# Tuning a nanobody against an archaeal HTH OST-type protein

The target is an HTH OST-type domain-containing protein from Candidatus Bathyarchaeota archaeon, possibly just one domain of it.

Target sequence: MIGAYAIQAALADGATSTFLSYQRAVQPALPSAPSFEELQRATFRDMVKEAYKALKAEGVKDRQMCDGQIFMWLHDAYGFKASRADFKRMLIRAAEEDPEIQVSRDRSGILYVKVRSR

Starting nanobody: QVQLQESGGGLVQPGGSLRLSCAASGRTLSGNPMSWFRQAPGKEREFVAVAFSGGGSTFYADSVQGRFTVSRDDAKNTVYLQMNSLKPEDTAVYYCAIPRGVRGGRPSRYWGQGTQVTVSA

Here is the predicted structure of the unmutated complex.
């Protein structure tokens, strides 16, 4: 959350210049670029949305849109590999980070994925 | 109809670089992931890289991570593959691809005709 905004109001012109230099030297400068880990998670969310869209277009129904179905599609498409446990954690994280992705769990622990259309 | 045309292949020494291009027609790249695959003689076609629409999100096969960079220019309807630090095992015909649909629960793609990349001393 907290970026290093141009935080401070009201410094004299020279102080403003010094303030910007200080911000770069002491704090992570401007949080304008995502970290490598954020890019990896964003990529995974894109992959899930692609898989969902493709499977829905073939007629796969919501009750069949389980974690295994999504995983197999990604494996076929990209050679994607992950343990089942890791994959489930990644899906849960994706749903927490992206309101377009919804994940539910049944009594057996199987996850089901829905992606809201725009 | 959808057509994909790859270019930029050639013969290069190990450690060298090449930049492949793929121009699409009959369908805009915007809104679609664009992928690169490759096929060495006697082997199955394998995934290399994908560039997703709308944000610069990319994903690479482990064998090329850190050496290859995929990019796209949706205004020119073109995708690129910058290949650095090339190795003999990178020798293959390289294909670009875009989504077509699903067949039997598996991804289906439109393919280009391919461009040959040969890495040899």
């Amino acid at each position: 959350m907290i970026g290093a905004y141009a935080i401070q109001a009201a410094l004299a012109d020279g102080a403003t210049s010094t303030f910007l230099s200080y911000q770069r030297a002491v704090q992570p400068a401007l949080p304008s670029a995502p970290s490598f880990e954020e890019l990896q998670r964003a990529t995974f969310r894109d992959m899930v949305k692609e898989a969902y869209k493709a499977l829905k277009a073939e007629g796969v129904k919501d009750r069949q849109m389980c974690d295994g179905q999504i995983f197999m599609w990604l494996h076929d498409a990209y050679g994607f590999k992950a343990s089942r446990a890791d994959f489930k954690r990644m899906l849960i994280r994706a749903a927490e980070e992206d309101p377009e992705i919804q994940v539910s769990r049944d009594r057996s622990g199987i996850l089901y994925v829905k992606v809201r259309s725009r | 109809q959808v057509q994909l045309q790859e270019s930029g292949g050639g013969l290069v020494q190990p450690g060298g670089s090449l930049r492949l291009s793929c121009a699409a027609s009959g369908r805009t790249l915007s809104g679609n992931p664009m992928s690169w695959f490759r096929q060495a003689p006697g082997k199955e076609r394998e995934f290399v890289a994908v560039a997703f629409s709308g944000g610069g999100s990319t994903f690479y096969a482990d064998s090329v991570q850190g050496r290859f960079t995929v990019s796209r220019d949706d205004a020119k309807n073109t995708v690129y593959l910058q290949m650095n630090s090339l190795k003999p095992e990178d020798t293959a015909v390289y294909y670009c691809a875009i989504p077509r649909g699903v067949r039997g629960g598996r991804p289906s793609r439109y393919w280009g005709q391919g461009t040959q990349v040969t890495v040899s001393a």

The site is mostly helical. On the target, T43, D46, M47, E50 and Y78 meet the nanobody's CDR2, while A54, E58, W73, D76 and A77 meet its CDR3. The nanobody's P33 in CDR1 and F47 in the framework complete the interface. Numbering is sequential along each chain and follows no antibody scheme.

Nothing here is measured in a lab: every structure and every effect comes from a prediction. Each trial makes one mutation in the working design, the best nanobody so far.

## 1. What does G104D do in CDR3?

G104D makes a poorer predicted binder and is dropped. The glycine's backbone hydrogen-bonds to the target's E58, whereas the aspartate holds no steady contact, and the pose shifts. Repulsion from E58 or the loss of glycine's flexibility could be responsible.

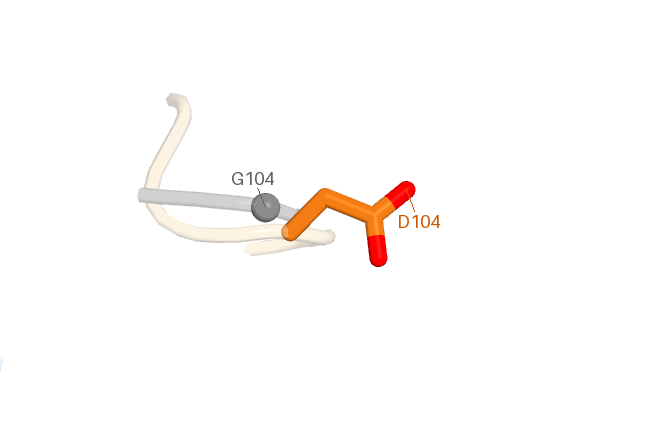
G104D, with the old binder laid onto the new pose and no target residue near enough to draw; close-ups show old side chains in gray, new ones in orange and target residues in blue. Each close-up shows one of several predicted models, with close polar atoms joined by dashes; some don't hold up in repeat predictions, and the text doesn't count them.

## 2. How does serine fare at CDR3 position 109?

R109S comes out far behind in the prediction, so arginine stays. R109 hydrogen-bonds to the backbone of the target's A77, and with serine the nanobody has no reliable placement. The position may need a longer side chain.

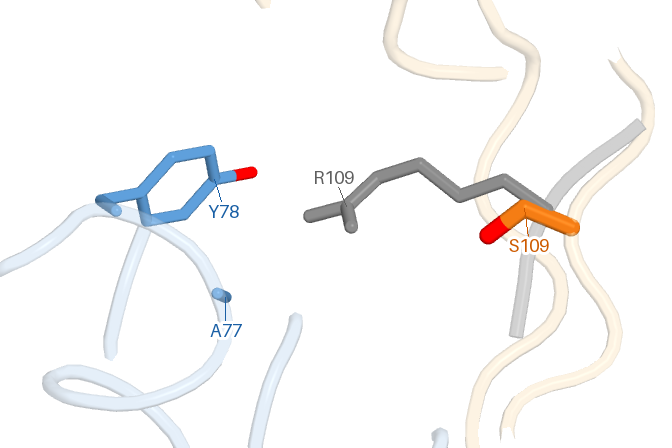
R109S laid onto the earlier pose, with the target's A77 and Y78.

## 3. And tyrosine in the same place?

R109Y is predicted to boost binding and joins the working design. Tyrosine gives up the hydrogen bond and only grazes the target's A77, but the pose shifts. The nanobody's S57 and G105 gain backbone hydrogen bonds to the target's D46 and Q69, respectively, while its T58 loses one to T43. The benefit may come from this reseating.

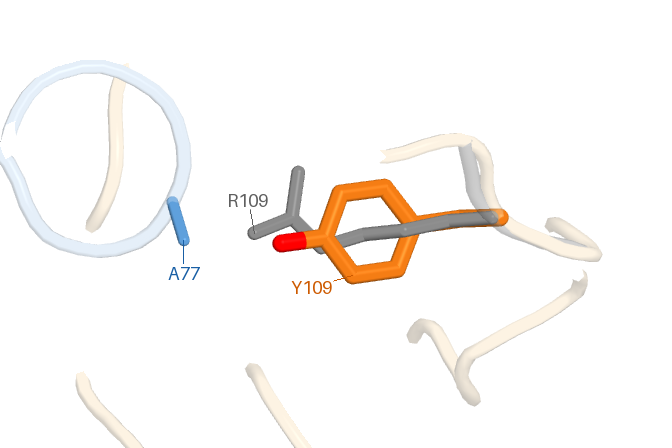
R109Y beside the target's A77, with the old binder laid onto the new pose.

## 4. What happens with S57Y in CDR2?

S57Y is a much poorer predicted binder and is discarded. Serine hydrogen-bonds to the target's T43 and D46, also engaging D46 through its backbone. Tyrosine instead rests against L39, A42 and T43 in a shifted pose. That packing seems a poor substitute for a small, close-fitting hydroxyl.

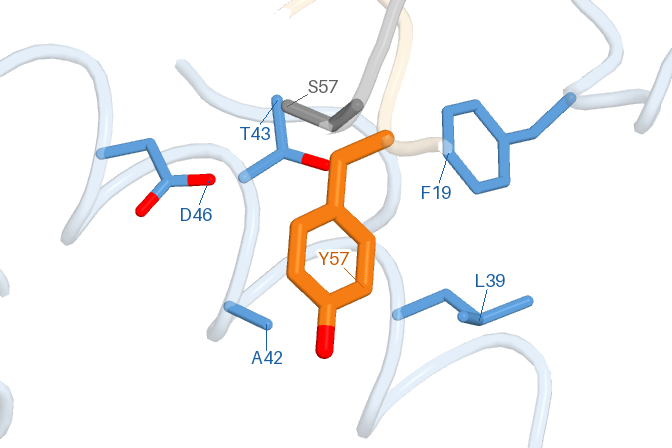
S57Y with the target's F19, L39, A42, T43 and D46.

## 5. How does P99I affect CDR3?

The prediction puts P99I behind, and proline remains. P99 hardly reaches the target's E50, while isoleucine packs against W73. The added contact does not explain the loss; perhaps proline matters for shaping the loop's base.

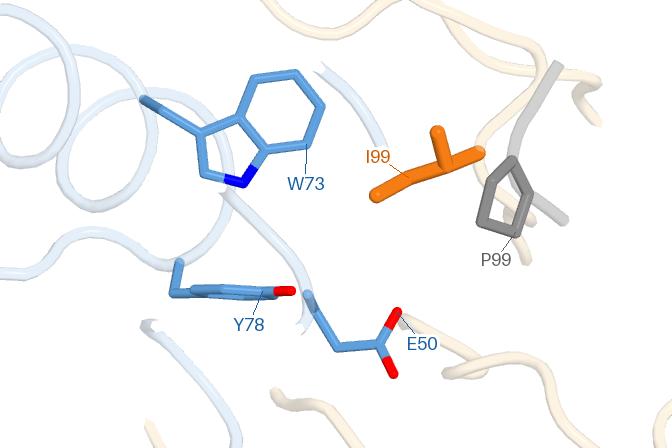
P99I with the target's E50, W73 and Y78.

## 6. What about the same swap in CDR1, P33I?

P33I is predicted to diminish binding sharply and is set aside. Both residues lie against the target's E50, so the contacts offer no explanation. Proline's compact ring or its restraint on the backbone may be what counts.

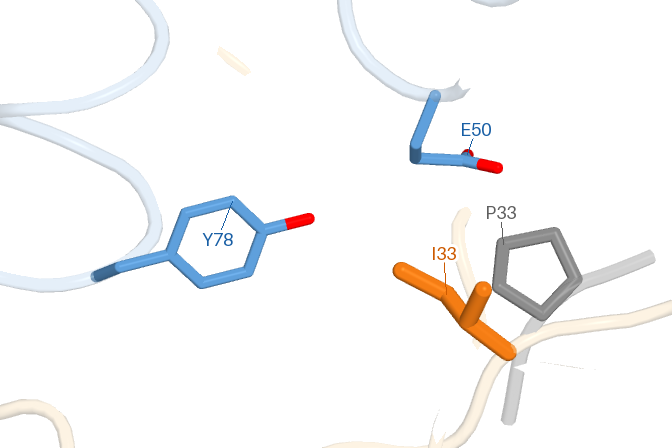
P33I with the target's E50 and Y78.

## 7. What follows from G105D in CDR3?

G105D falls far behind in the prediction, so glycine is retained. Its backbone hydrogen bond to the target's Q69 gives way to glancing contact with E58 and D76, both acidic and likely to repel aspartate.

The pose also shifts. The nanobody's R103 gains packing on E58 and its S57 on D46, but S57 loses hydrogen bonds to T43 and the backbone-mediated one to D46, and V102 leaves the target's A54.

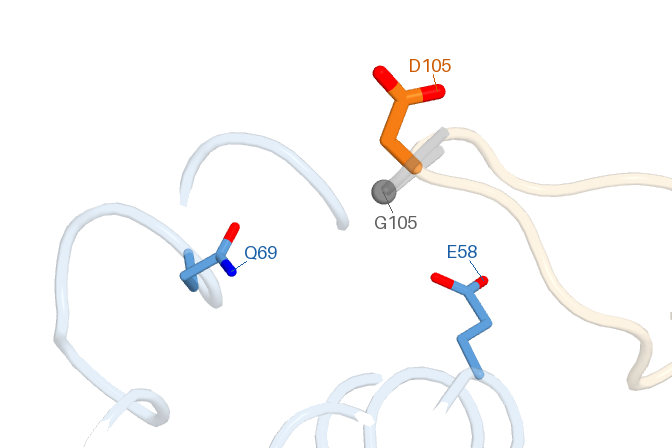
G105D with the target's E58 and Q69.

## 8. How does isoleucine do at CDR3 position 107?

P107I gives a far poorer predicted binder and is rejected. Proline nestles against the target's W73, D76 and A77, whereas the mutant finds no dependable pose. Isoleucine is hydrophobic too, so shape or backbone rigidity probably matters here.

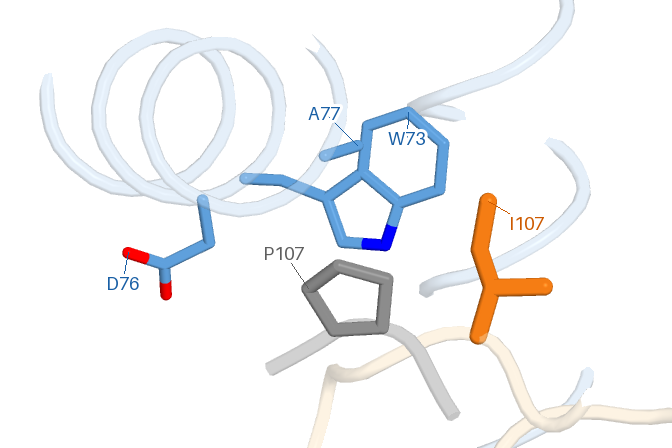
P107I with the target's W73, D76 and A77.

## 9. What does removing a hydroxyl with Y109F do?

Y109F is predicted to diminish binding, and tyrosine stays. Phenylalanine packs against the target's A77, which tyrosine only brushes, so closer contact is not the explanation. Given the serine result as well, this CDR3 position may prefer a large side chain with a polar end.

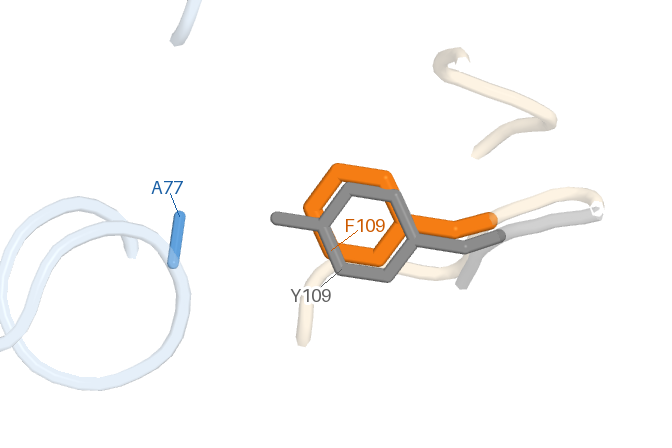
Y109F beside the target's A77.

## 10. What is the effect of F59M in CDR2?

F59M comes out far behind in the prediction and is not kept. Phenylalanine covers the target's T43, M47 and Y78, while methionine leaves the complex without a trustworthy pose. A flexible chain may be unable to replace a flat ring on this largely nonpolar patch.

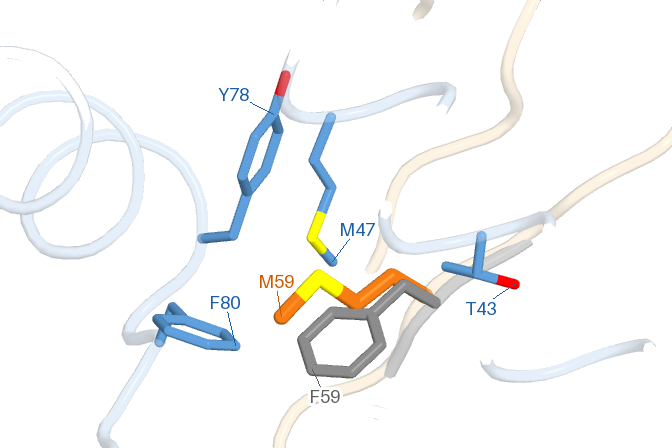
F59M laid onto the earlier pose, with the target's T43, M47, Y78 and F80.

## 11. What comes of L29I in CDR1?

L29I is a better predicted binder and enters the working design alongside R109Y. Neither residue touches the target consistently, so contacts cannot account for the gain. Isoleucine branches closer to the backbone and might subtly change how CDR1 sits.

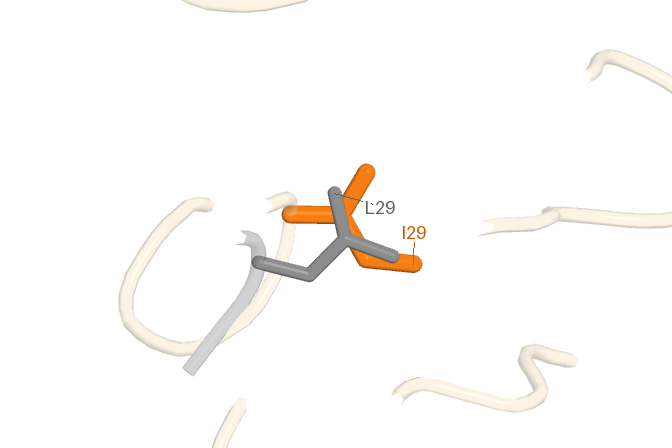
L29I, with no target residue near enough to draw.

## 12. How does an aromatic ring fare with P107F?

P107F is predicted to diminish binding greatly, so proline stays in CDR3. Its fit against the target's W73, D76 and A77 is replaced by no convincing arrangement at all. As with isoleucine, extra bulk or a freer backbone may be the trouble.

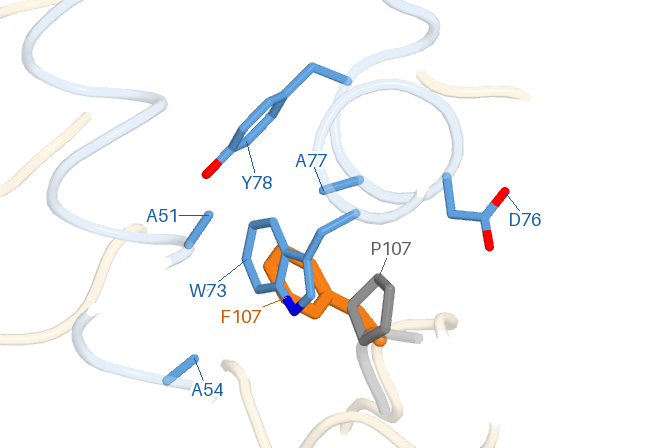
P107F laid onto the earlier pose, with the target's A51, A54, W73, D76, A77 and Y78.

## 13. What changes with V102T in CDR3?

V102T leaves predicted binding about level, and the working design keeps valine. Valine packs against the target's A54, L55 and E58. Threonine, similar in shape, keeps the latter two contacts and hydrogen-bonds to W73 and the backbone of A54, while the nanobody's F52 loses its packing on E50. These changes may cancel out.

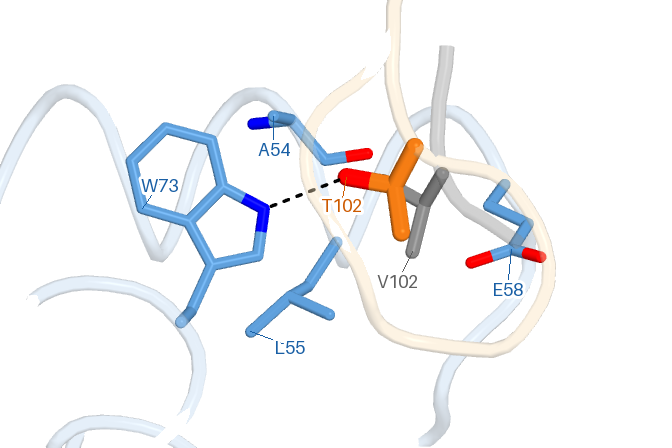
V102T with the target's A54, L55, E58 and W73.

## 14. What does R106W bring to CDR3?

R106W makes a much poorer predicted binder and is left behind. Arginine lies against the target's D76 and forms a salt bridge with it; the tryptophan version yields no credible pose. Losing the charge pair is a likely cause, though the bulky ring could contribute.

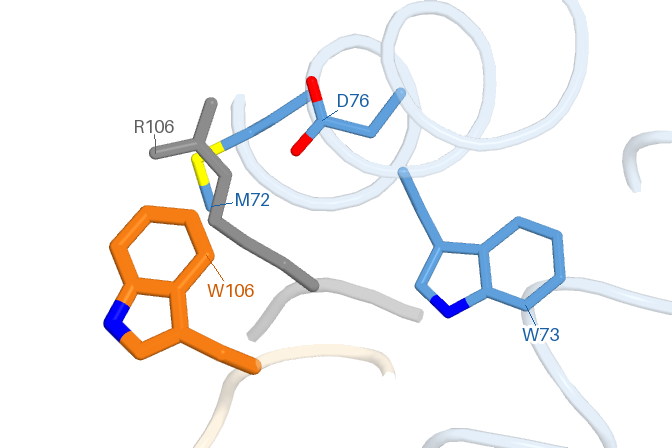
R106W laid onto the earlier pose, with the target's M72, W73 and D76.

## 15. How does G31T play out in CDR1?

The prediction is essentially unchanged by G31T, and glycine remains. Both residues hydrogen-bond to the target's K53 through their backbone, which may be why the added side chain matters little.

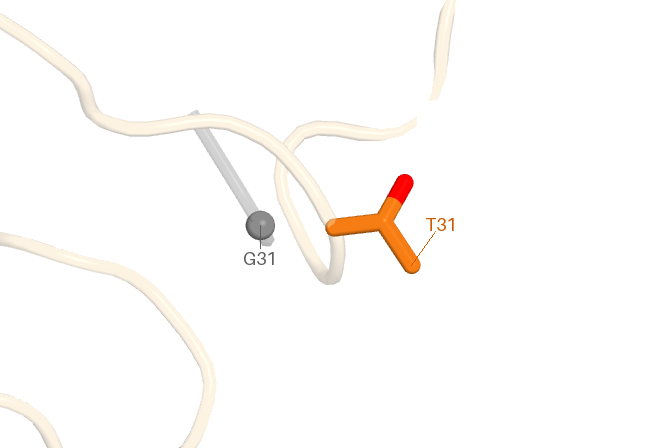
G31T, with no target residue near enough to draw.

## 16. What about a larger ring, F59W?

F59W roughly ties in the prediction and is not carried forward. Like phenylalanine, tryptophan covers the target's T43, M47 and Y78, and in a shifted pose it adds a hydrogen bond to Y78's backbone. Together with the methionine result, this suggests that an aromatic face is what this CDR2 position needs.

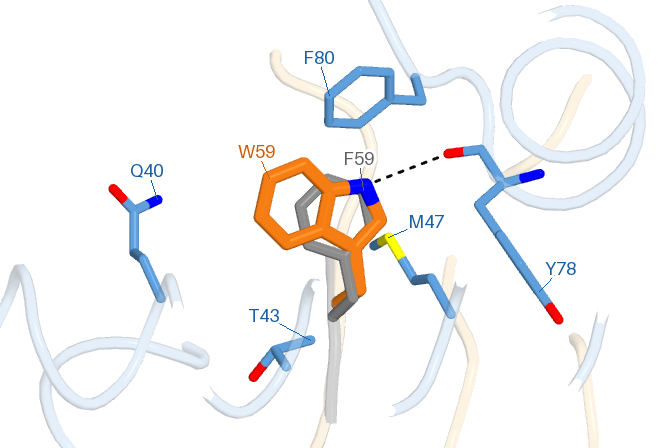
F59W with the target's Q40, T43, M47, Y78 and F80.

## 17. What happens with V50L in CDR2?

V50L comes out far behind in the prediction, so valine stays. It packs against the target's Y78, whereas leucine leaves the nanobody's placement uncertain. With the nanobody's F47, F52 and F59 also around Y78, there may be no room for a longer side chain.

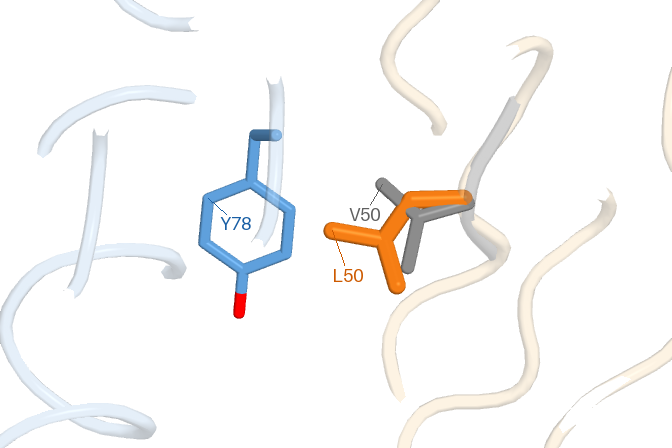
V50L laid onto the earlier pose, with the target's Y78.

## The resulting design

The best design carries L29I and R109Y. It is a far better predicted binder than the starting nanobody, though confidence in its modelled interface is only moderate.

Final nanobody: QVQLQESGGGLVQPGGSLRLSCAASGRTISGNPMSWFRQAPGKEREFVAVAFSGGGSTFYADSVQGRFTVSRDDAKNTVYLQMNSLKPEDTAVYYCAIPRGVRGGRPSYYWGQGTQVTVSA

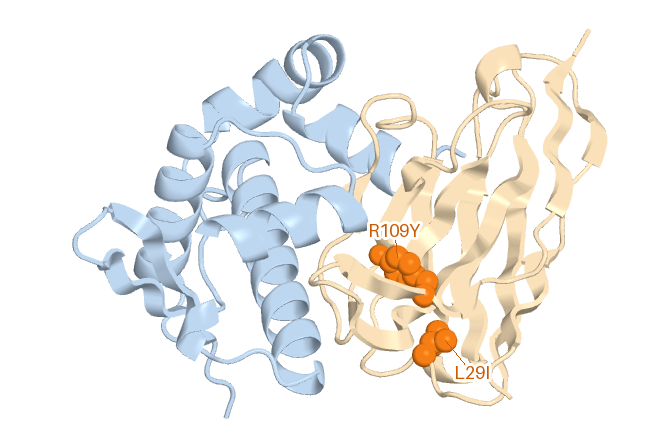
The final complex, with the target in pale blue, the nanobody in pale orange and the side chains that differ from the start as orange spheres.

## What this target wants

Around the target's Y78 and M47, the predictions favor snug hydrophobic packing from the nanobody's F47, V50, F52 and F59. Position 59 accepts either aromatic ring tried, and position 50 prefers valine to leucine. Nearby, a small polar S57 suits the target's T43 and D46.

In CDR3, they favor a positive R106 opposite the target's D76, a compact P107 against W73, D76 and A77, and valine or threonine at 102 beside A54, L55 and E58. The nanobody's Y109 and I29 are preferred despite little or no direct contact.

The predictions argue against aspartate in place of the nanobody's G104 or G105, near the target's acidic residues, and against isoleucine in place of its P33, P99 or P107. Extra contacts alone are a poor guide here, as several mutations add them without improving predicted binding.